A surface that mixes exposed aromatic rings with charged side chains poses a double problem for a binder, which must cover the nonpolar patches without leaving nearby charges stripped of water and unpaired. The target here, a steroid delta-isomerase from Bacteroidota, presented such a surface to a nanobody. All structures and binding outcomes described were computed rather than measured.

Target sequence: MRYTFICSVFLFLFSSVNLFGQSDSLGIISPEALVQQQLDGYNARDIDAFMAPYSEEIELYDFPNTLNLKGKEKMKTGYQDFFKKVPELHCELVNRIVMGNTVIDQEKVTGFPDGFVLEAIAIYKIRDGKIASVHFIRKN

Starting nanobody: EVQLVESGGGQVETGGSLRLSCQASGSVSSILRMAWFRQRPGKEREFVATIVFGDNSTTYGSSVKGRFTISRDNAKSTVYLQMNSLKPEDTAVYYCYAYSRVRVSWGQGTQVTVSS

The two are predicted to dock like this:
Amino acid sequence: MRYTFICSVFLFLFSSVNLFGQSDSLGIISPEALVQQQLDGYNARDIDAFMAPYSEEIELYDFPNTLNLKGKEKMKTGYQDFFKKVPELHCELVNRIVMGNTVIDQEKVTGFPDGFVLEAIAIYKIRDGKIASVHFIRKN
Amino acid sequence: EVQLVESGGGQVETGGSLRLSCQASGSVSSILRMAWFRQRPGKEREFVATIVFGDNSTTYGSSVKGRFTISRDNAKSTVYLQMNSLKPEDTAVYYCYAYSRVRVSWGQGTQVTVSS
């Protein structure tokens, strides 16, 4: 009755995590998996892996709604140069919230030449199986 | 793109002062912080000072703290390095650095020589 079987049942529903991560057998990658894919690409400084989950019409904003960049090709060019110039770049995921097609990451980014630690929140919106927009909130 | 041009370098006696300037041009409204680095003869480039544009907070390398001051002209995209109580070990090429969202930029450097 109480032999941690609740954990088994919960893990079996979240072994839909296995199904959740394997929902890609239906050609659908979860919002969290898309955001994780770009984070892994970022930390490998692998421009193709980083860019793959983004839509062709990706928009990057400073919160609340200042548009900084639109378009996958322009984003790719900027990040490719950035990865080259900051070879020790690393984004630590501090916390993540997943709510439907919204993923929110609390981040600490290190590896800058001046030793600055960038602390930010990134708000990802998924639409049509791709990351459609990101809104950034910086600590300062 | 952001372009950075340093000026104000030169030769000065031990104990003297110099003021370096770094003028930014291009997409200057995107700059979030600027910094100074230096490369002493035979050494790797090292951090000197940084200023964050949002709140003007500053950070200094331990070897220059108390002697060097980084500042900016809020009306212009220019950052300064006031160097006081200069020592021969401050002899280096001084480089300006700027961080914008997903971009870093370096200047070409300006030579500072401190004679004994």
């Amino acid at each position: 009755m109480r032999y941690t079987f609740i954990c088994s049942v919960f893990l079996f529903l979240f072994s839909s995590v296995n199904l959740f991560g394997q929902s890609d057998s239906l050609g659908i990658i979860s919002p969290e998996a898309l955001v994780q894919q770009q984070l892994d690409g970022y930390n490998a400084r692998d421009i193709d892996a980083f860019m793959a989950p983004y839509s062709e019409e990706i928009e990057l904003y400073d919160f609340p709604n200042t548009l900084n960049l639109k378009g996958k090709e322009k984003m790719k060019t900027g990040y490719q140069d950035f990865f080259k110039k900051v070879p020790e770049l690393h984004c630590e995921l501090v916390n993540r919230i997943v709510m439907g097609n919204t993923v929110i990451d609390q981040e600490k980014v290190t590896g800058f030449p001046d030793g600055f630690v960038l602390e930010a929140i990134a708000i990802y919106k998924i639409r049509d199986g791709k990351i459609a927009s990101v809104h950034f909130i910086r600590k300062n | 793109e952001v372009q950075l041009v340093e000026s104000g370098g030169g030769q000065v006696e031990t104990g003297g002062s110099l003021r370096l300037s770094c003028q930014a041009s291009g997409s200057v409204s995107s700059i979030l912080r600027m910094a100074w680095f230096r490369q002493r003869p035979g050494k790797e480039r090292e951090f000197v000072a940084t200023i964050v544009f949002g709140d003007n907070s500053t950070t200094y390398g331990s070897s220059v703290k108390g002697r060097f001051t980084i500042s900016r002209d809020n009306a212009k995209s220019t950052v300064y390095l006031q160097m006081n109580s200069l020592k021969p070990e401050d002899t280096a090429v001084y480089y300006c650095y700027a961080y914008s969202r997903v971009r870093v930029s370096w200047g070409q450097g300006t030579q500072v020589t401190v004679s004994s």

Residues were numbered sequentially along each chain, not by an antibody convention. Each trial altered the best design so far, called the incumbent, and was compared with it.

The first trial put arginine in place of the binder's Tyr97, and binding was predicted to be far poorer. The tyrosine, in CDR3, had rested against Pro113 in a target loop, whereas the variant had no reliable bound position. A flexible, charged chain was probably a poor replacement for a flat face against proline.

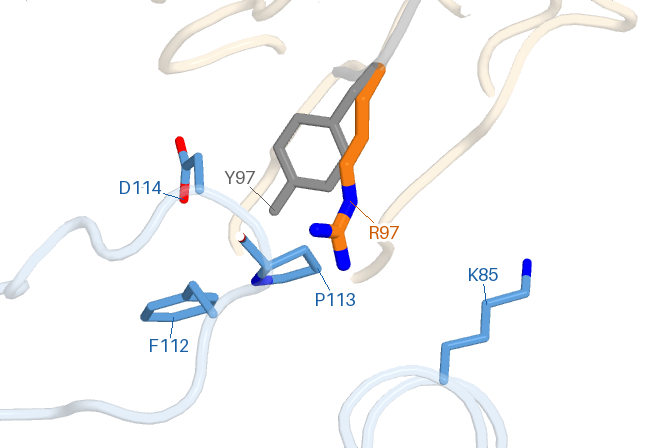
Arginine in place of Tyr97, laid onto the earlier design's pose near Pro113 and Asp114, with the old side chain gray, the new one orange and target residues blue. The close-ups each come from a single predicted structure, whose polar contacts are dashed; the text counts only contacts that most of the models share.

For the binder carrying isoleucine in place of Tyr99 and phenylalanine in place of Val102, both in CDR3, predicted association was disfavored relative to the incumbent. Tyr99 had touched the target's Phe82 and Phe112, but isoleucine reached only Phe112. Phe102 kept valine's contact with Tyr79 and exchanged Phe82 for Leu60 and Asn68, while the binder's Leu32 gained the target's Leu118. This trial alone could not apportion the loss.

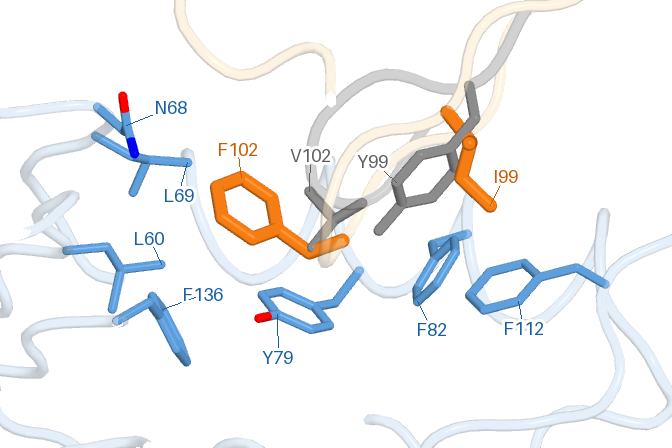
Isoleucine in place of Tyr99 and phenylalanine in place of Val102, with target Leu60, Tyr79, Phe82 and Phe112.

The binder bearing isoleucine in place of Arg33 in CDR1 and asparagine in place of Asp55 in CDR2 was modelled to engage the target less tightly than the incumbent. Isoleucine preserved packing on the target's Phe116 but gave up the salt bridge to Asp114, and residue 55 only grazed the target's Asn140 in either form. The binder's Thr50 and Tyr99 gained contacts, while its Trp106 left Pro113. The missing charge pair was a plausible cause, though not an isolated one.

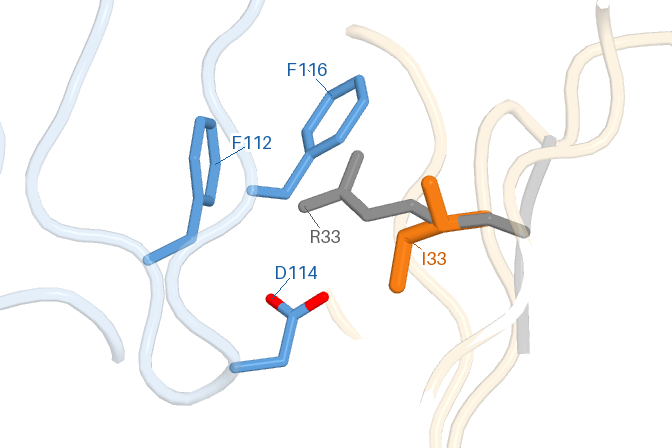
Isoleucine in place of Arg33, with target Asp114 and Phe116.

With glutamate in place of Arg101 in CDR3, the binder appeared to underperform the incumbent in predicted binding. The arginine had sat near a like charge, the target's Arg138. Glutamate formed a salt bridge with that residue and packed on Phe136, but now lay close to the target's Asp62. Reversing the charge had apparently traded one repulsion for another.

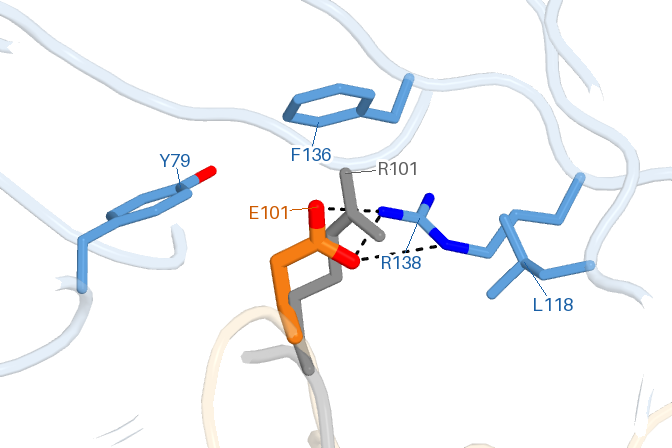
Glutamate in place of Arg101, with target Phe136 and Arg138.

Once phenylalanine was put in place of Val102 on its own, the binder was expected to grip the target more tightly, and it became the incumbent. Valine had touched the target's helical residues Tyr79 and Phe82. The larger ring spanned Tyr79 and the strand residues Leu60 and Phe136, presumably burying more nonpolar surface. This pointed to Ile99 as the liability in the second trial.

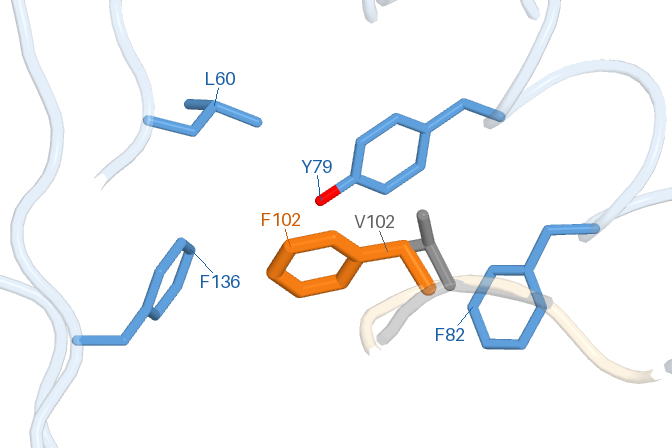
Phenylalanine in place of Val102, with target Leu60, Tyr79, Phe82 and Phe136.

When histidine was put in place of Leu32 in CDR1 and serine in place of Arg101, binding was predicted to be better, and both substitutions joined Phe102 in the incumbent. Histidine kept leucine's contact with the target's Arg138 and added Phe116. Arg101 had by then paired with the target's Asp62 but still lay near Arg138; serine surrendered that pair and hydrogen-bonded to Arg138 instead. The binder's Asp55 also gained a hydrogen bond to Asn140. Wider packing and relief of repulsion could both have helped, and neither substitution could be credited alone.

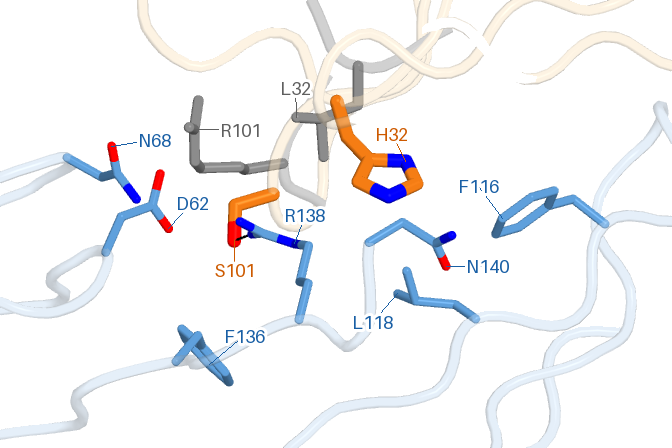
Histidine in place of Leu32 and serine in place of Arg101, with target Asp62, Phe116 and Arg138.

For the binder carrying isoleucine in place of Tyr99, with no accompanying substitution, computed association was strongly disfavored. In the incumbent, the tyrosine lay against the target's Phe82, Phe112 and Leu118, and isoleucine retained only Phe112. Hydrophobicity without the reach of a ring seemed insufficient.

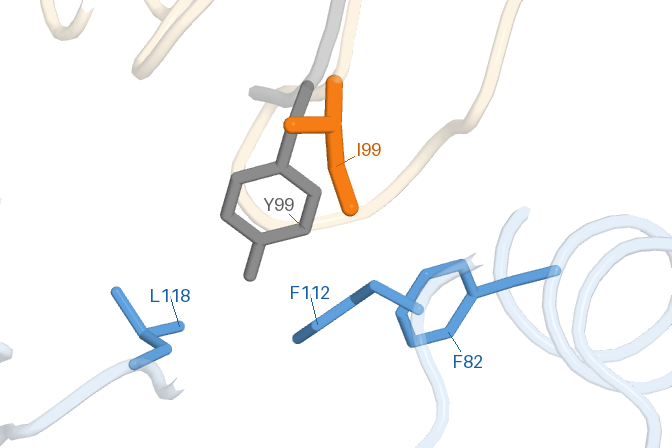
Isoleucine in place of Tyr99, with target Phe82, Phe112 and Leu118.

The binder bearing valine in place of Tyr99 was predicted to engage the target less tightly than the incumbent. Valine likewise held only Phe112, although the binder's Tyr97 picked up the target's Asp114. The contacts did not clearly explain why the smaller residue cost less than isoleucine.

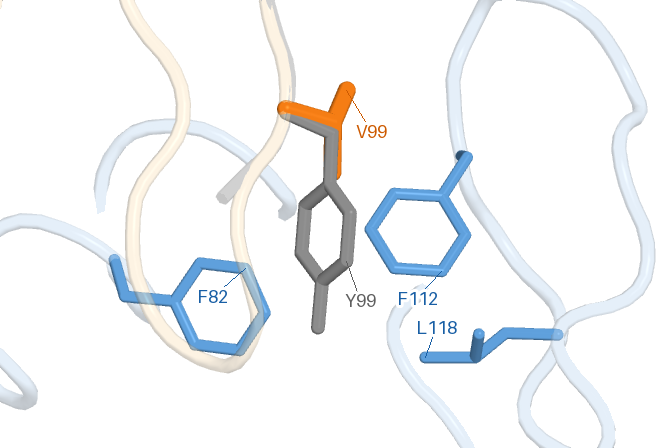
Valine in place of Tyr99, with target Phe82, Phe112 and Leu118.

With glycine in place of Ser101, the binder appeared to match the incumbent in modelled binding, and serine was kept. The hydrogen bond to the target's Arg138 disappeared, leaving only glancing contact with it and Phe82. That bond evidently contributed little, so being small and uncharged may have mattered more here.

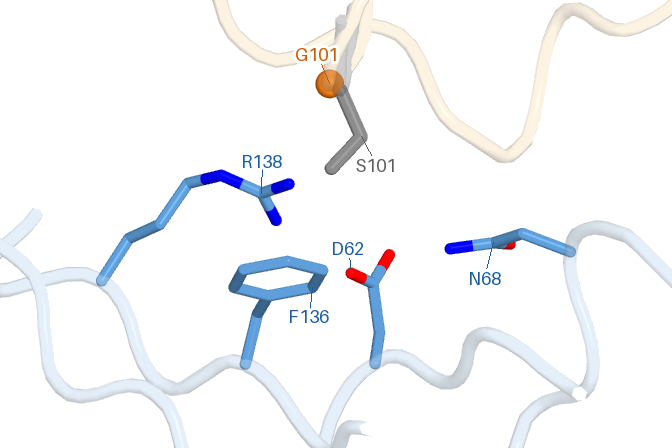
Glycine in place of Ser101, with target Asp62, Phe136 and Arg138.

Once methionine was put in place of Arg33 and asparagine in place of Ala35, both in CDR1, the expected grip became far looser. Arg33 had paired with the target's Asp114 and packed on Phe116, while Ala35 had just brushed Asp114. No trustworthy complex emerged for the variant, so charge loss and crowding remained conjectures.

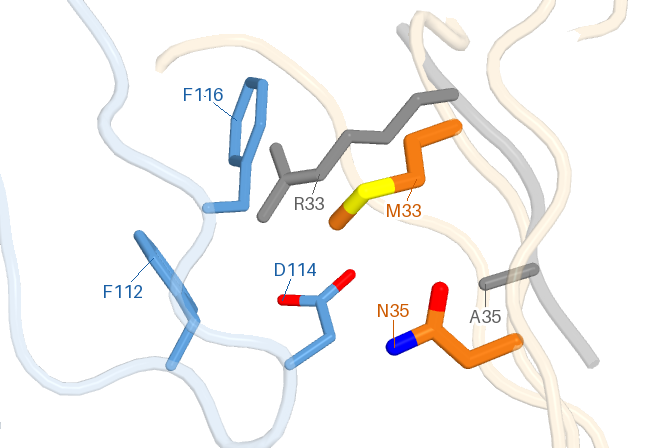
Methionine in place of Arg33 and asparagine in place of Ala35, with target Asp114 and Phe116.

When asparagine was put in place of Ser30 in CDR1 and phenylalanine in place of Tyr97, binding was predicted to be comparable, and neither was carried forward. Asparagine turned a marginal contact with the target's Asn68 into a hydrogen bond, and phenylalanine lay on Pro113 as tyrosine had. Unless the two effects cancelled, the ring at 97 mattered more than its hydroxyl.

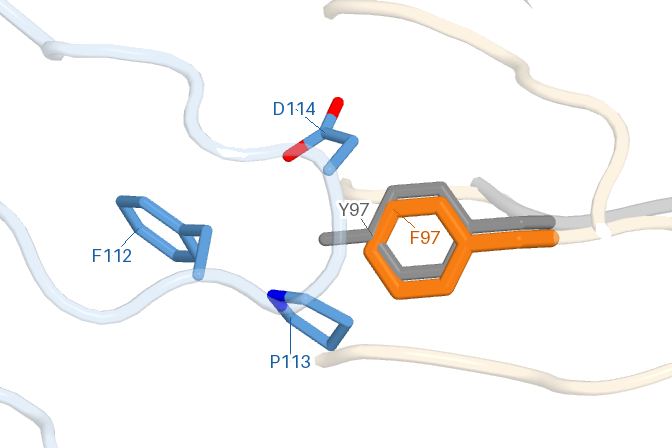
Phenylalanine in place of Tyr97, with target Phe112, Pro113 and Asp114.

For the binder carrying threonine in place of Val28 in CDR1, computed association was on par with the incumbent, which stood. Neither of these similarly shaped residues made lasting contact with the target.

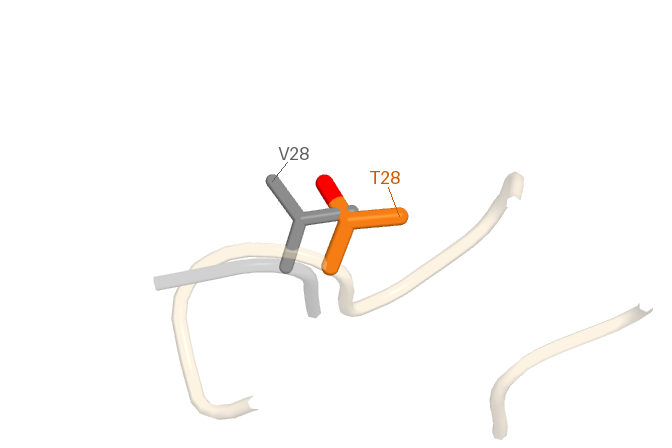
Threonine in place of Val28, with no target residue close enough to be drawn.

The binder bearing histidine in place of Phe53 in CDR2 was modelled to engage the target about as tightly as the incumbent, and was not adopted. Neither ring touched the target consistently, which probably explained the indifference to polarity.

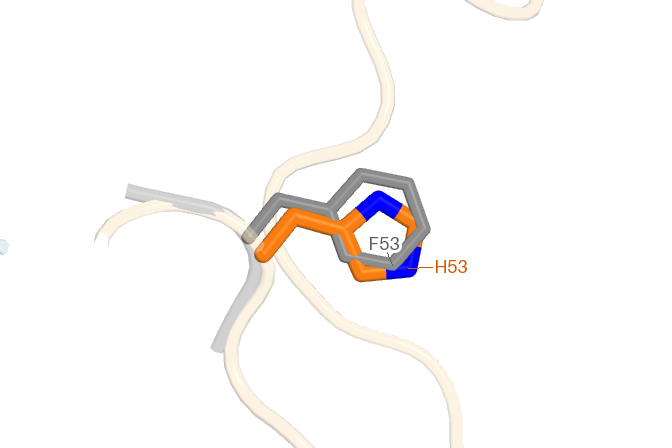
Histidine in place of Phe53, with no target residue close enough to be drawn.

With glycine in place of Tyr99, the binder appeared to fall short of the incumbent in predicted binding. Residue 99 lost its hold on the target's Phe82, Phe112 and Leu118. Nearby, the binder's Phe102 left Leu60 and Leu69, and its His32 left Phe116. New hydrogen bonds, from His32 to Arg138 and from Tyr97 to Asp114, did not compensate. The tyrosine thus seemed to supply packing that no smaller replacement had matched, although size did not explain why glycine fared less badly than isoleucine.

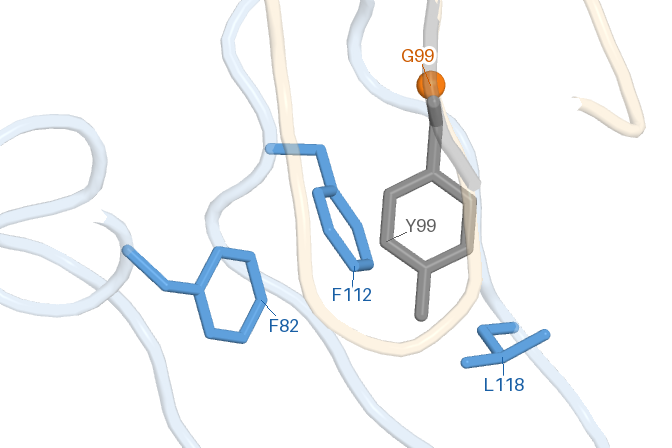
Glycine in place of Tyr99, with target Phe82, Phe112 and Leu118.

Once valine was put in place of Arg33 and histidine in place of Asp55, the binder was expected to grip more loosely than the incumbent. Valine still touched the target's Phe116 but could not pair with Asp114, and histidine packed on Asn140 where aspartate had hydrogen-bonded. The binder's Thr50, Tyr99 and Trp106 changed contacts as in the third trial. Every variant lacking Arg33 had lost ground, which suggested a role for its charge, though each carried a second substitution.

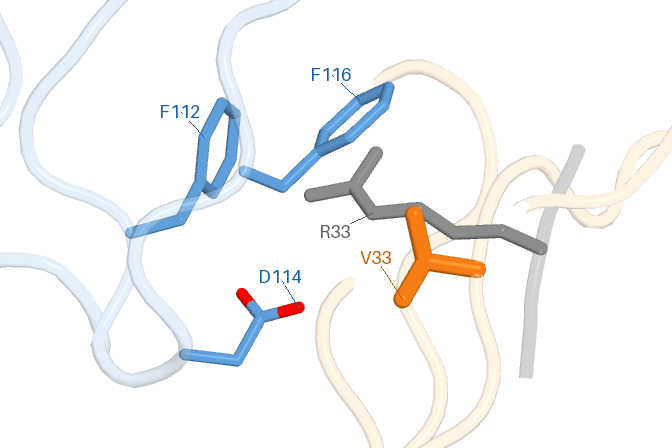
Valine in place of Arg33, with target Asp114 and Phe116.

When asparagine was put in place of both Gly54 in CDR2 and Tyr97, binding was predicted to be far poorer. Glycine had only skimmed the target's Asn140 and tyrosine had covered Pro113, but the variant could not be placed with confidence. The result resembled the earlier loss of the ring at 97, although replacing a flexible glycine might also have contributed.

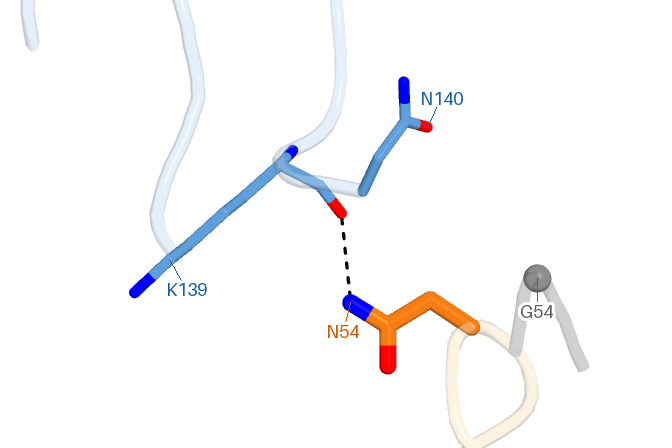
Asparagine in place of Gly54, with target Lys139 and Asn140.

The best design overall therefore carried histidine in place of Leu32, serine in place of Arg101 and phenylalanine in place of Val102. Its interface was modelled with confidence, and its predicted binding was far better than that of the starting nanobody.

Final nanobody: EVQLVESGGGQVETGGSLRLSCQASGSVSSIHRMAWFRQRPGKEREFVATIVFGDNSTTYGSSVKGRFTISRDNAKSTVYLQMNSLKPEDTAVYYCYAYSSFRVSWGQGTQVTVSS

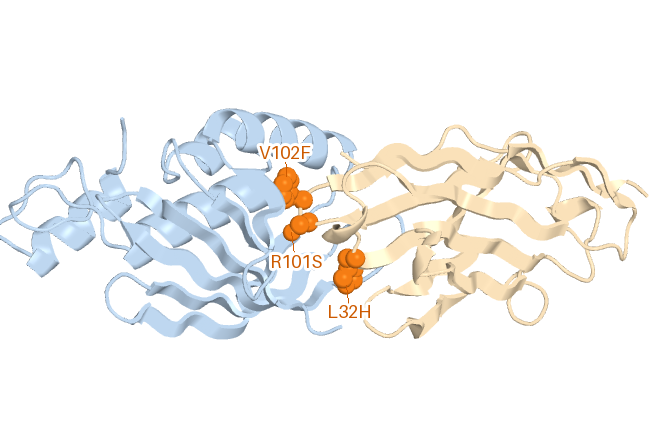
The whole final complex, with the target pale blue, the binder pale orange and the side chains that differ from the start as orange spheres.

Against this target, the predictions favored aromatic rings at three CDR3 positions: tyrosine or probably phenylalanine at 97 on the target's Pro113, tyrosine at 99 against Phe82, Phe112 and Leu118, and phenylalanine at 102 among Leu60, Leu69, Tyr79 and Phe82. They also favored keeping Arg33 opposite the target's Asp114, in a loop further held by the binder's Phe37, Phe47, Thr50 and Trp106. Near the target's Arg138, they preferred histidine at 32 together with a small, neutral residue at 101. Binder positions 28 and 53 tolerated the changes tried, and added hydrogen bonds did not reliably help. The choices to avoid, by these predictions, were small or branched aliphatic residues at 99, nonaromatic polar residues at 97, glutamate at 101 beside the target's Asp62 and, less certainly, an uncharged residue at 33.